The starting design is a 92-residue minibinder that sits against its target, a TIGR03067 domain-containing protein from Hyphomicrobiales, using its first helix and first strand.

Target sequence: MKYAAFIAALLIAAPAAAQEIPSLLGTWKGASDGLGKQDGWVTGPVTLVVTEQRGRSFKARITYASPKGGEQNEDLVGTLAPDGASIYLAGDDGIHIAALKGGILDACYLEPGDNDGLAVCSRLQKQP

Starting binder sequence: NLAQTERARRKRKVIRRYARNVGMPTDVRVGEEPDPTALGISAWVDDEHLHVRIRVSEGNEVKFRLTREEVERLSDDEFLARLKREVERAEQ

Computed backbone of the complex, before any changes:
């Protein structure tokens, strides 16, 4: 006569790793580099200030210099994608496509237009 | 609200493009007025008006505003022409 021994497997649910959405709040600075159909070759300082964040969504303000001078300012809205690394910002005129990696924010701005398109990239570092 | 209409968005774009083309500083917002001492072209849109301030120097400043009806009625080219005239006035 044979006994069937059932070993009840104890399923230990591992504690769910805390889903951590990084804080983007604060000031990010770097230098831009790009080219515009009307603006020509573009270089200069850029500052991004994240002023509010609710989960993956945030408000920001960008400041940069145009090639002809003059500080330019615009309010943006942004979001961190579910992958935890891709960041997208929308302005009135164009979009920023960015990636967060190792505390560095690499962003490219694309502004389509009627013969005045602009493409500019920057590497931003969060300020203390 | 006025700030989210296509007409108001396009006029904000006219301001930004003009400022870039002529090398003037600009600050364009929805809601509150930007730093009142800032040089260049400042603009803000509240529920009732599109406001524009052009400040060439500490003593040289021009302000104007468009009502909701005016924002809807003026073409972008008409608005650009108005903007150019007000900049010329501020520079005198």
């Amino acid at each position: 006569m044979k006994y069937a021994a059932f070993i009840a497997a104890l399923l230990i649910a591992a504690p769910a790793a805390a889903q951590e959405i990084p804080s983007l709040l604060g000031t990010w600075k770097g230098a831009s580099d790009g080219l515009g159909k009307q603006d020509g070759w573009v270089t200069g300082p850029v500052t991004l200030v994240v002023t509010e964040q609710r989960g993956r969504s945030f408000k920001a303000r960008i400041t940069y210099a145009s090639p002809k001078g003059g500080e330019q300012n615009e309010d943006l809205v942004g979001t961190l994608a579910p992958d935890g690394a891709s960041i997208y910002l929308a302005g009135d005129d164009g979009i920023h496509i960015a990636a967060l990696k190792g505390g560095i924010l690499d962003a490219c701005y694309l502004e389509p237009g009627d013969n005045d398109g602009l493409a500019v990239c920057s590497r931003l570092q969060k300020q203390p | 609200n006025l700030a989210q209409t296509e007409r108001a968005r396009r006029k904000r774009k006219v301001i930004r493009r003009y400022a870039r083309n002529v090398g003037m500083p600009t600050d364009v917002r929805v809601g509150e007025e930007p730093d009142p001492t800032a040089l260049g072209i400042s603009a803000w849109v509240d529920d009732e008006h599109l406001h524009v301030r052009i400040r060439v120097s500490e003593g040289n400043e021009v302000k104007f505003r468009l009502t909701r009806e005016e924002v809807e009625r003026l073409s972008d080219d008409e608005f650009l022409a108005r903007l150019k005239r007000e900049v010329e006035r501020a520079e005198q």

On the helix, binder R12, R16, R17 and R20 form salt bridges with an acidic patch comprising the target's D92, D93, E111 and D116. On the strand, binder T26 pairs backbone to backbone with the target's E71 and N73, while binder D27 forms a salt bridge with the target's R61. All structures and binding effects described here are computed, not measured. Each candidate adds binder mutations to the best design so far, called the reference.

## Candidate 1

T26S+V28I alters the strand, where T26 packs against the target's Q72 and V28 grazes its N73. The result is a predicted gain, and this becomes the reference. S26 keeps the backbone pairing and hydrogen-bonds to Q72, while I28 makes only light contacts. The new polar bond may help, although the helix also adds contacts.

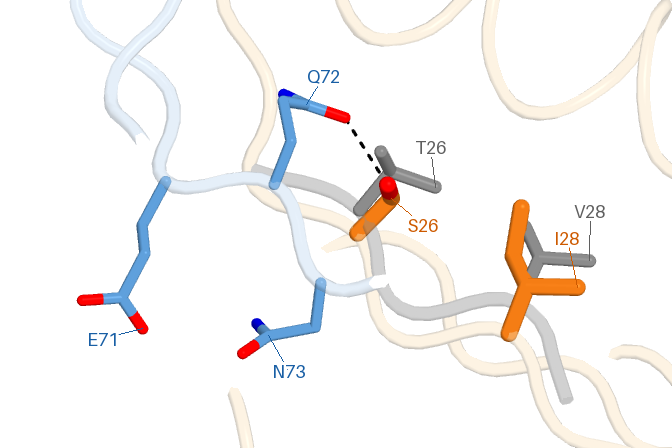
T26S+V28I beside target E71, Q72 and N73, with old side chains gray, new ones orange and target residues blue. Only one of the repeated predictions is pictured each time, with dashes for its possible hydrogen bonds; the discussion ignores those that don't recur across predictions.

## Candidate 2

R12A+A19T+S26P changes an arginine paired with the target's D92, an alanine near its Q72, and the strand-pairing serine. A large predicted loss follows, with no reliable binding pose. Proline lacks the amide hydrogen used in strand pairing, making it a likely culprit alongside the removed charge.

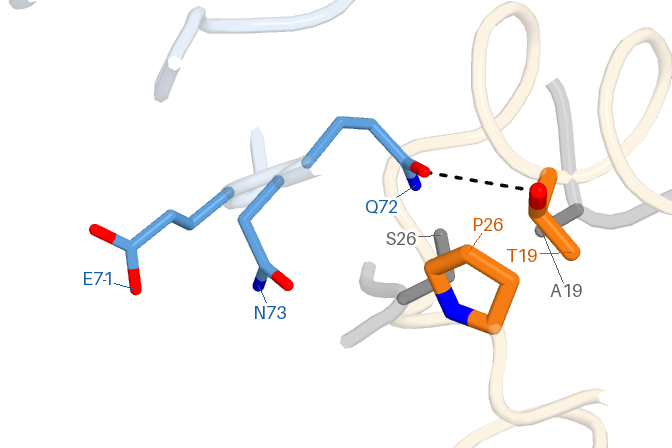
S26P and A19T with target E71, Q72 and N73.

## Candidate 3

R12K+P25K replaces the same arginine and a loop proline that brushes the target's G70 to Q72. Predicted binding is essentially unchanged, so the reference stays. K12 keeps the D92 salt bridge, suggesting that either cation serves here, and K25 packs against the target's G70 and E71.

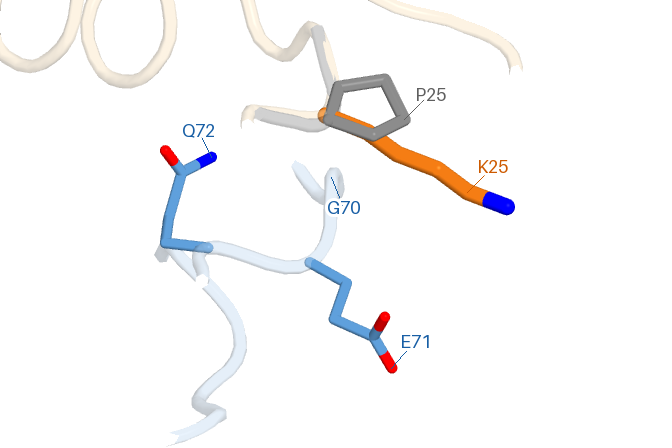
P25K with target G70, E71 and Q72.

## Candidate 4

In R16M+R20I+G23L+R29F, R16 pairs with the target's E74, D92 and D93, and R20 with its E111. G23 skirts the target's K68 loop, and R29 lies against its R61. The predicted loss is large, and no dependable pose remains. Removing two cations facing acids plausibly outweighs any relief of repulsion at R61.

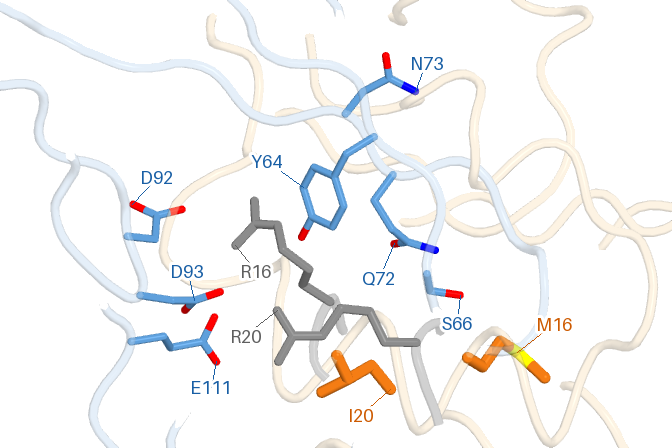
R20I and R16M overlaid on the reference pose, with target Y64, D92, D93 and E111.

## Candidate 5

R12K+K13R swaps the residues that contact the target's D92 and D93, respectively. The prediction shows no clear change, and neither mutation is kept. K12 holds its salt bridge, while R13 adds one to D93 and a hydrogen bond to the target's P112 backbone. These extra contacts bring no evident benefit.

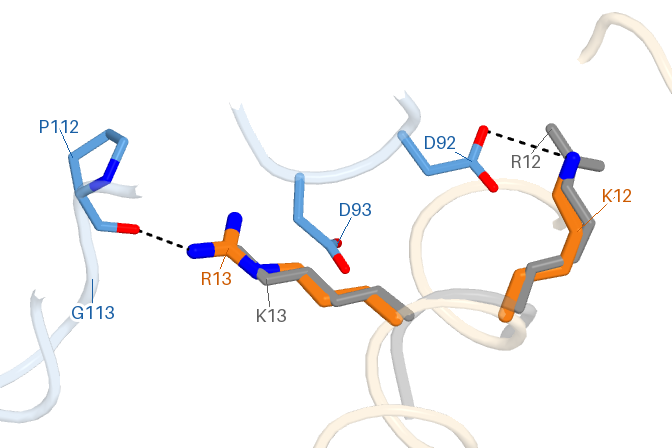
K13R+R12K with target D92, D93 and P112.

## Candidate 6

G23P+V30S changes the glycine skirting the target's K68 loop and a valine grazing its D75. This pair yields a predicted gain and is carried forward. P23 scarcely meets K68, S30 has no stable partner, and several neighboring contacts vanish, so the interface does not explain the improvement.

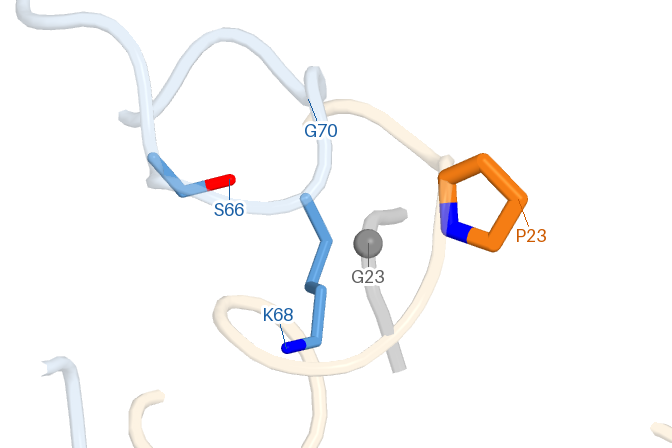
G23P with target S66, K68 and G70.

## Candidate 7

R9M+H51Y replaces a helix arginine now paired with the target's D93 and a third-strand histidine with no steady target contact. The candidate suffers a large predicted loss and has no trustworthy pose. The missing salt bridge could matter, but so could an effect of tyrosine on the binder's fold.

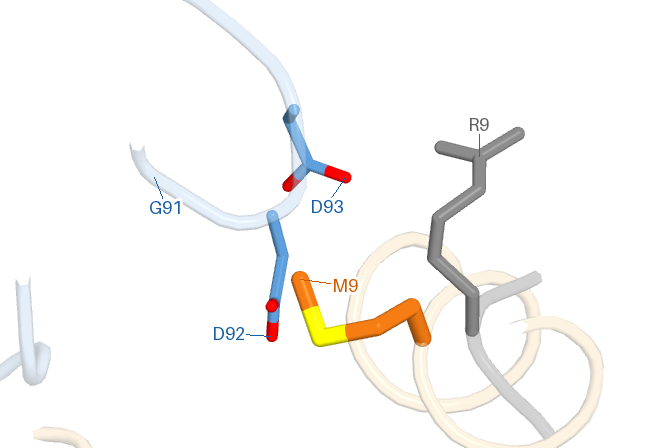
R9M overlaid on the reference pose, with target D92 and D93.

## Candidate 8

R17Y+R29H changes R17, here contacting the target's Q38 and D39, and R29, near its R61. A large loss is predicted, with the pose left uncertain. Tyrosine cannot replace the salt bridge to D39, which may be the cause.

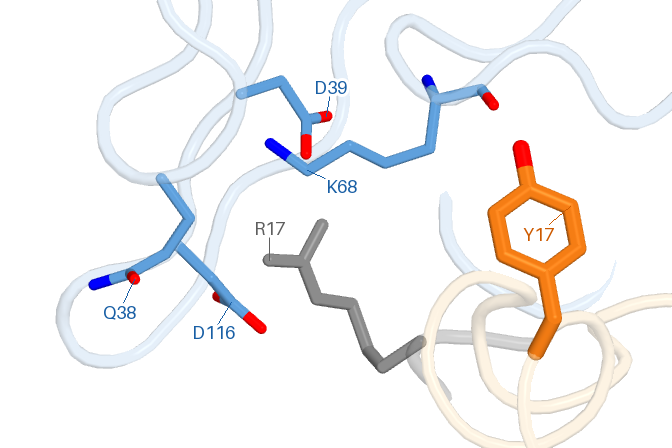
R17Y overlaid on the reference pose, with target Q38 and D39.

## Candidate 9

R9M+K13R+P23G changes R9, paired with the target's D93; K13, paired with its E111 and D116; and P23, grazing its K68. Together they give a predicted gain and form the new reference. M9 packs against the target's D92, while R13 hydrogen-bonds to that residue's backbone. Both R13 and binder R17 form salt bridges with D93, perhaps covering for the charge lost at position 9. Methionine is evidently acceptable there in this setting.

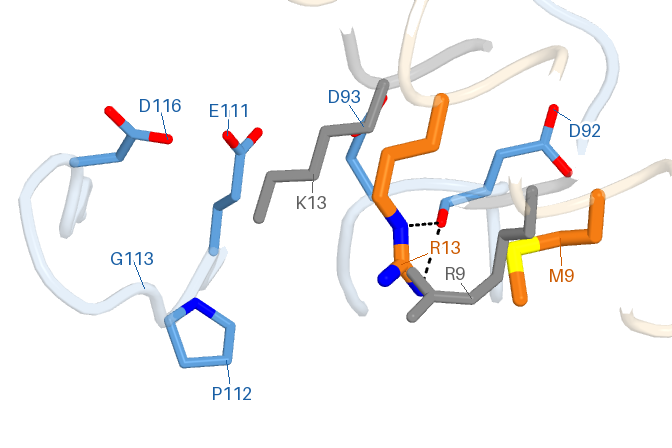
K13R and R9M with target D92, D93, E111 and D116.

## Candidate 10

N1M+N21S+H51Y changes N21, which hydrogen-bonds to the target's K68 through a backbone contact, and two residues without steady target partners. The outcome is a predicted loss. S21 preserves the bond, but binder M9 and R12 stop packing against the target's D92. H51Y has now appeared in two losses, though never alone.

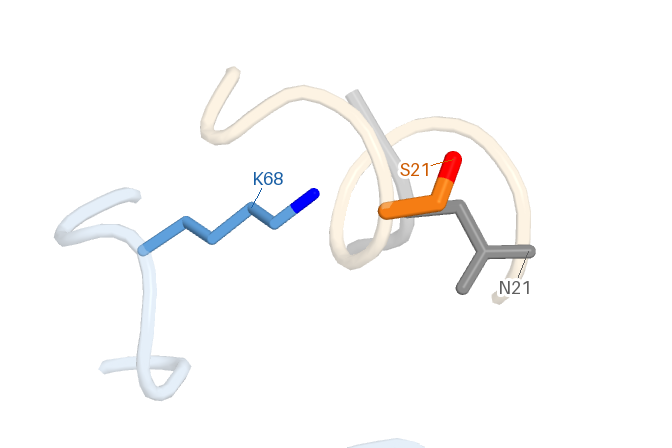
N21S with target K68.

## Candidate 11

N1M+T67S alters the binder's N terminus and fourth strand, neither residue having a lasting target contact. This also brings a predicted loss. The replacements remain off the interface, so contacts offer no explanation.

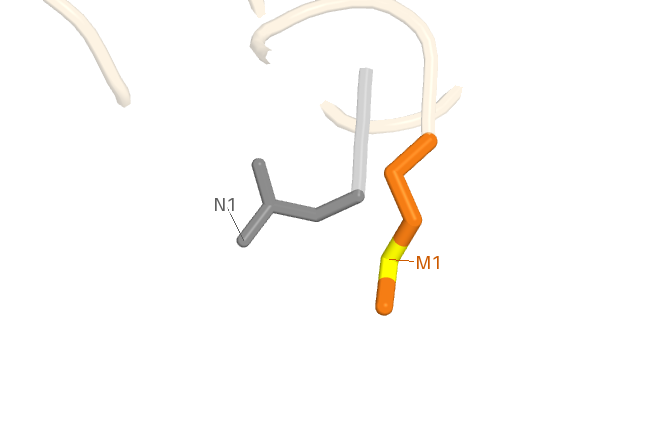
N1M, with no target residue close enough to draw.

## Candidate 12

In R12K+G23P+D27N+I28A, R12 pairs with the target's D92, G23 borders its K68, D27 pairs with its R61, and I28 shares backbone hydrogen bonds with its N73. The prediction is a large loss, without a credible pose. Since R12K and G23P were tolerated earlier, suspicion falls on neutralizing D27 and placing alanine, a weaker strand former, at 28.

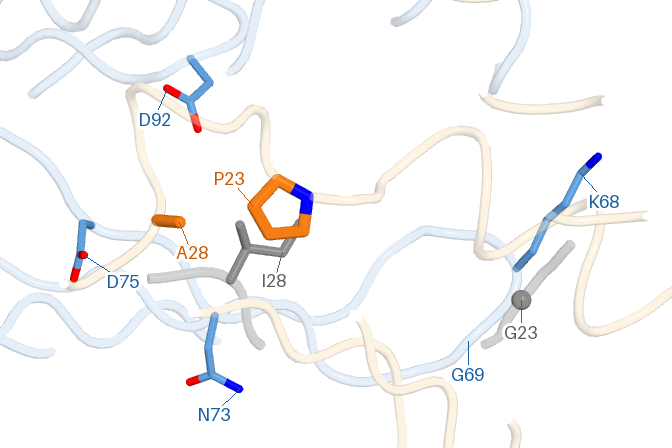
I28A and G23P overlaid on the reference pose, with target K68, N73 and D75.

## Candidate 13

Q4N+R16A+R65T+E69R changes R16, which forms a salt bridge with the target's E74 and a hydrogen bond to its N73 backbone, plus three binder residues without steady target contacts. A predicted gain makes this the reference. A16 only brushes the target, and binder R20 loses its hydrogen bond to the target's Y64. The contacts do not account for the gain, but the arginine at 16 appears dispensable here.

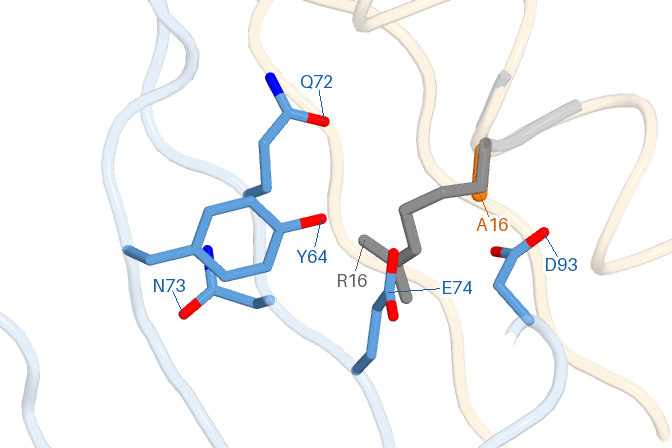
R16A with target Q72, N73, E74 and D93.

## Candidate 14

N21E+R29W replaces the asparagine bonded to the target's K68 and the arginine resting on its R61. The predicted loss is large, leaving no well-defined pose. Although glutamate might seem to suit K68, it adds negative charge to a helix facing acids, and tryptophan may crowd R61.

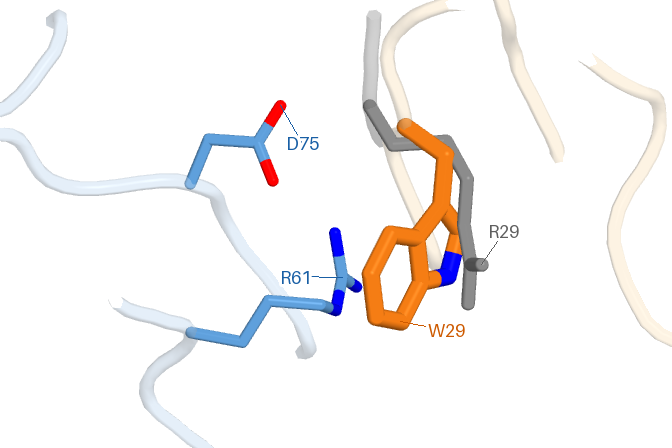
R29W overlaid on the reference pose, with target R61 and D75.

## Candidate 15

R17Y+A19F changes R17, now paired with the target's D93 and D116, and A19, just touching its Q72. Again the model predicts a large loss and cannot place the binder reliably. As in candidate 8, tyrosine forfeits the charge at 17, and phenylalanine may also be too bulky at 19.

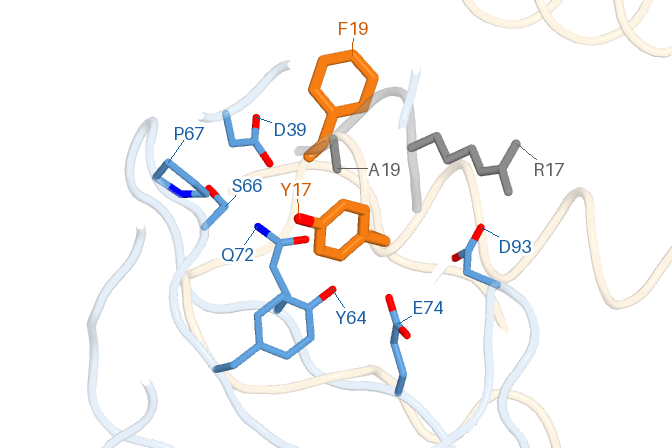
R17Y+A19F overlaid on the reference pose, with target Q72 and D93.

## Candidate 16

R12K+R20E+G23A changes the arginines paired with the target's D92 and E111, and the glycine beside its K68 loop. R20 also packs against the target's Y64, S66 and Q72. The set produces a large predicted loss and an unresolved pose. Charge reversal at 20 is the likeliest cause, since glutamate would repel E111.

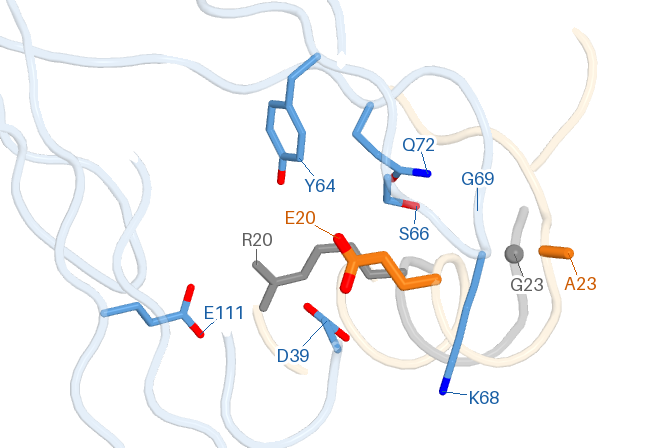
R20E and G23A with target Y64, K68, Q72 and E111.

## Candidate 17

In R17E+P25E+S26V, R17 pairs with the target's D93 and D116, P25 rests on its G70, and S26 hydrogen-bonds to its Q72. A large predicted loss results, with no convincing pose. E17 would set acid against acid, and valine lacks the serine hydroxyl, so both may contribute.

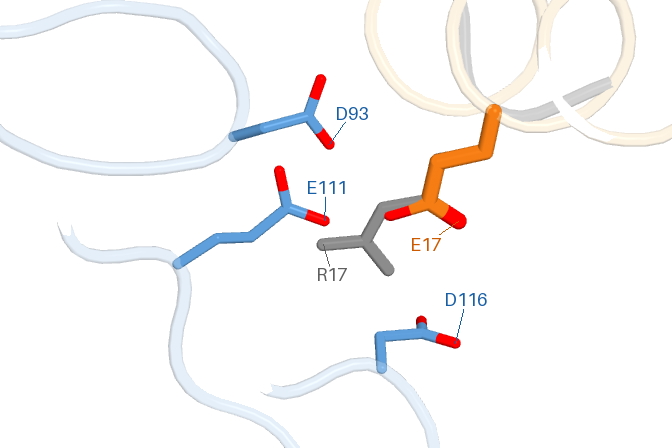
R17E overlaid on the reference pose, with target D93, E111 and D116.

## Candidate 18

R12H+R13Q+I28P replaces two arginines engaging the target's D92 and D93, and the isoleucine hydrogen-bonded to its R61 and N73. This too is a large predicted loss, with no settled pose. The helix gives up positive charge while proline probably disrupts strand pairing, and the effects cannot be separated.

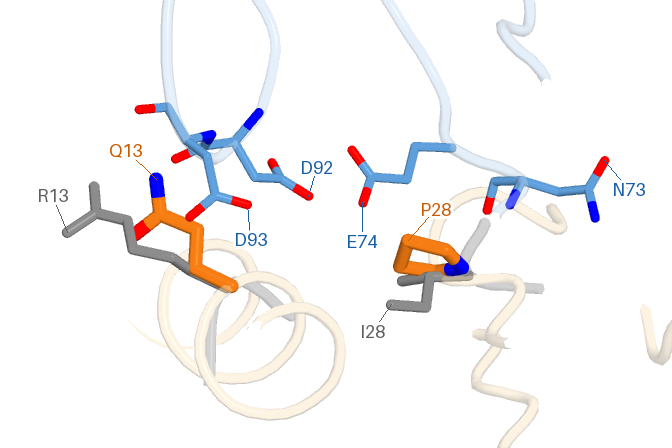
R13Q and I28P overlaid on the reference pose, with target N73, D92 and D93.

## Candidate 19

N21V+P25S+I28V+R29N changes residues contacting the target's K68, G70, N73 and R61, respectively. The outcome is a large predicted loss, and no pose is well supported. Valine occupied position 28 in the starting design, so the other mutations, or their combination, seem more likely to be responsible.

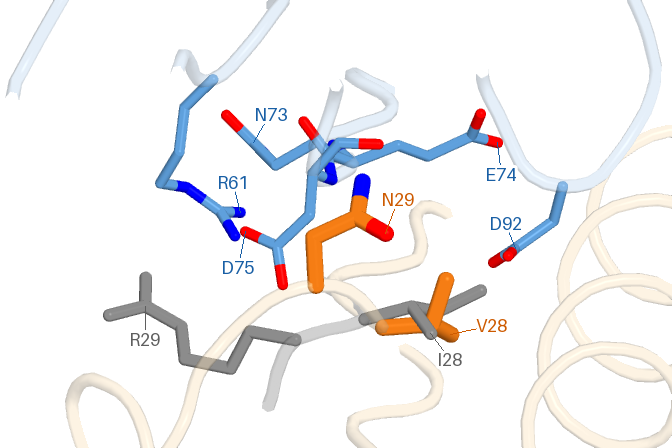
I28V and R29N overlaid on the reference pose, with target R61, N73 and D75.

## What the target favors

The best design is candidate 13, which carries Q4N+R9M+K13R+R16A+T26S+V28I+V30S+R65T+E69R. It shows a large predicted gain over the start and a confidently modelled interface.

Final binder sequence: NLANTERAMRKRRVIARYARNVGMPSDIRSGEEPDPTALGISAWVDDEHLHVRIRVSEGNEVKFTLTRREVERLSDDEFLARLKREVERAEQ

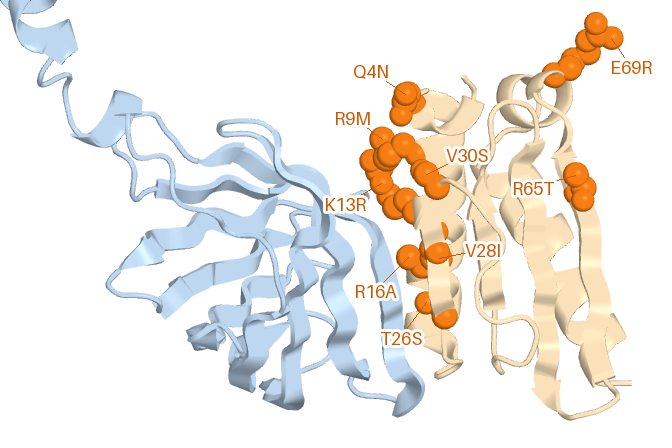
The final complex, with the target pale blue, the binder pale orange and side chains differing from the start as orange spheres.

The predictions favor a positively charged helix facing the target's D92, D93, E111 and D116. Binder positions 12 and 13 accept arginine or lysine, while 17 and 20 are best kept as arginine, since every candidate replacing either shows a large predicted loss. Not every cation is needed, as methionine at 9 and alanine at 16 both fit.

They also favor an intact strand along the target's E71 to N73, with a small hydroxyl side chain at binder position 26, aspartate at 27 facing the target's R61, and a strand-forming residue such as isoleucine at 28. Binder N21 and R29 are worth retaining, even though R29 sits near a like charge. The changes to avoid are acids on the helix's binding face, proline in the pairing strand and, more tentatively, larger side chains at 19. Because every mutation was tested in combination, these preferences remain inferences.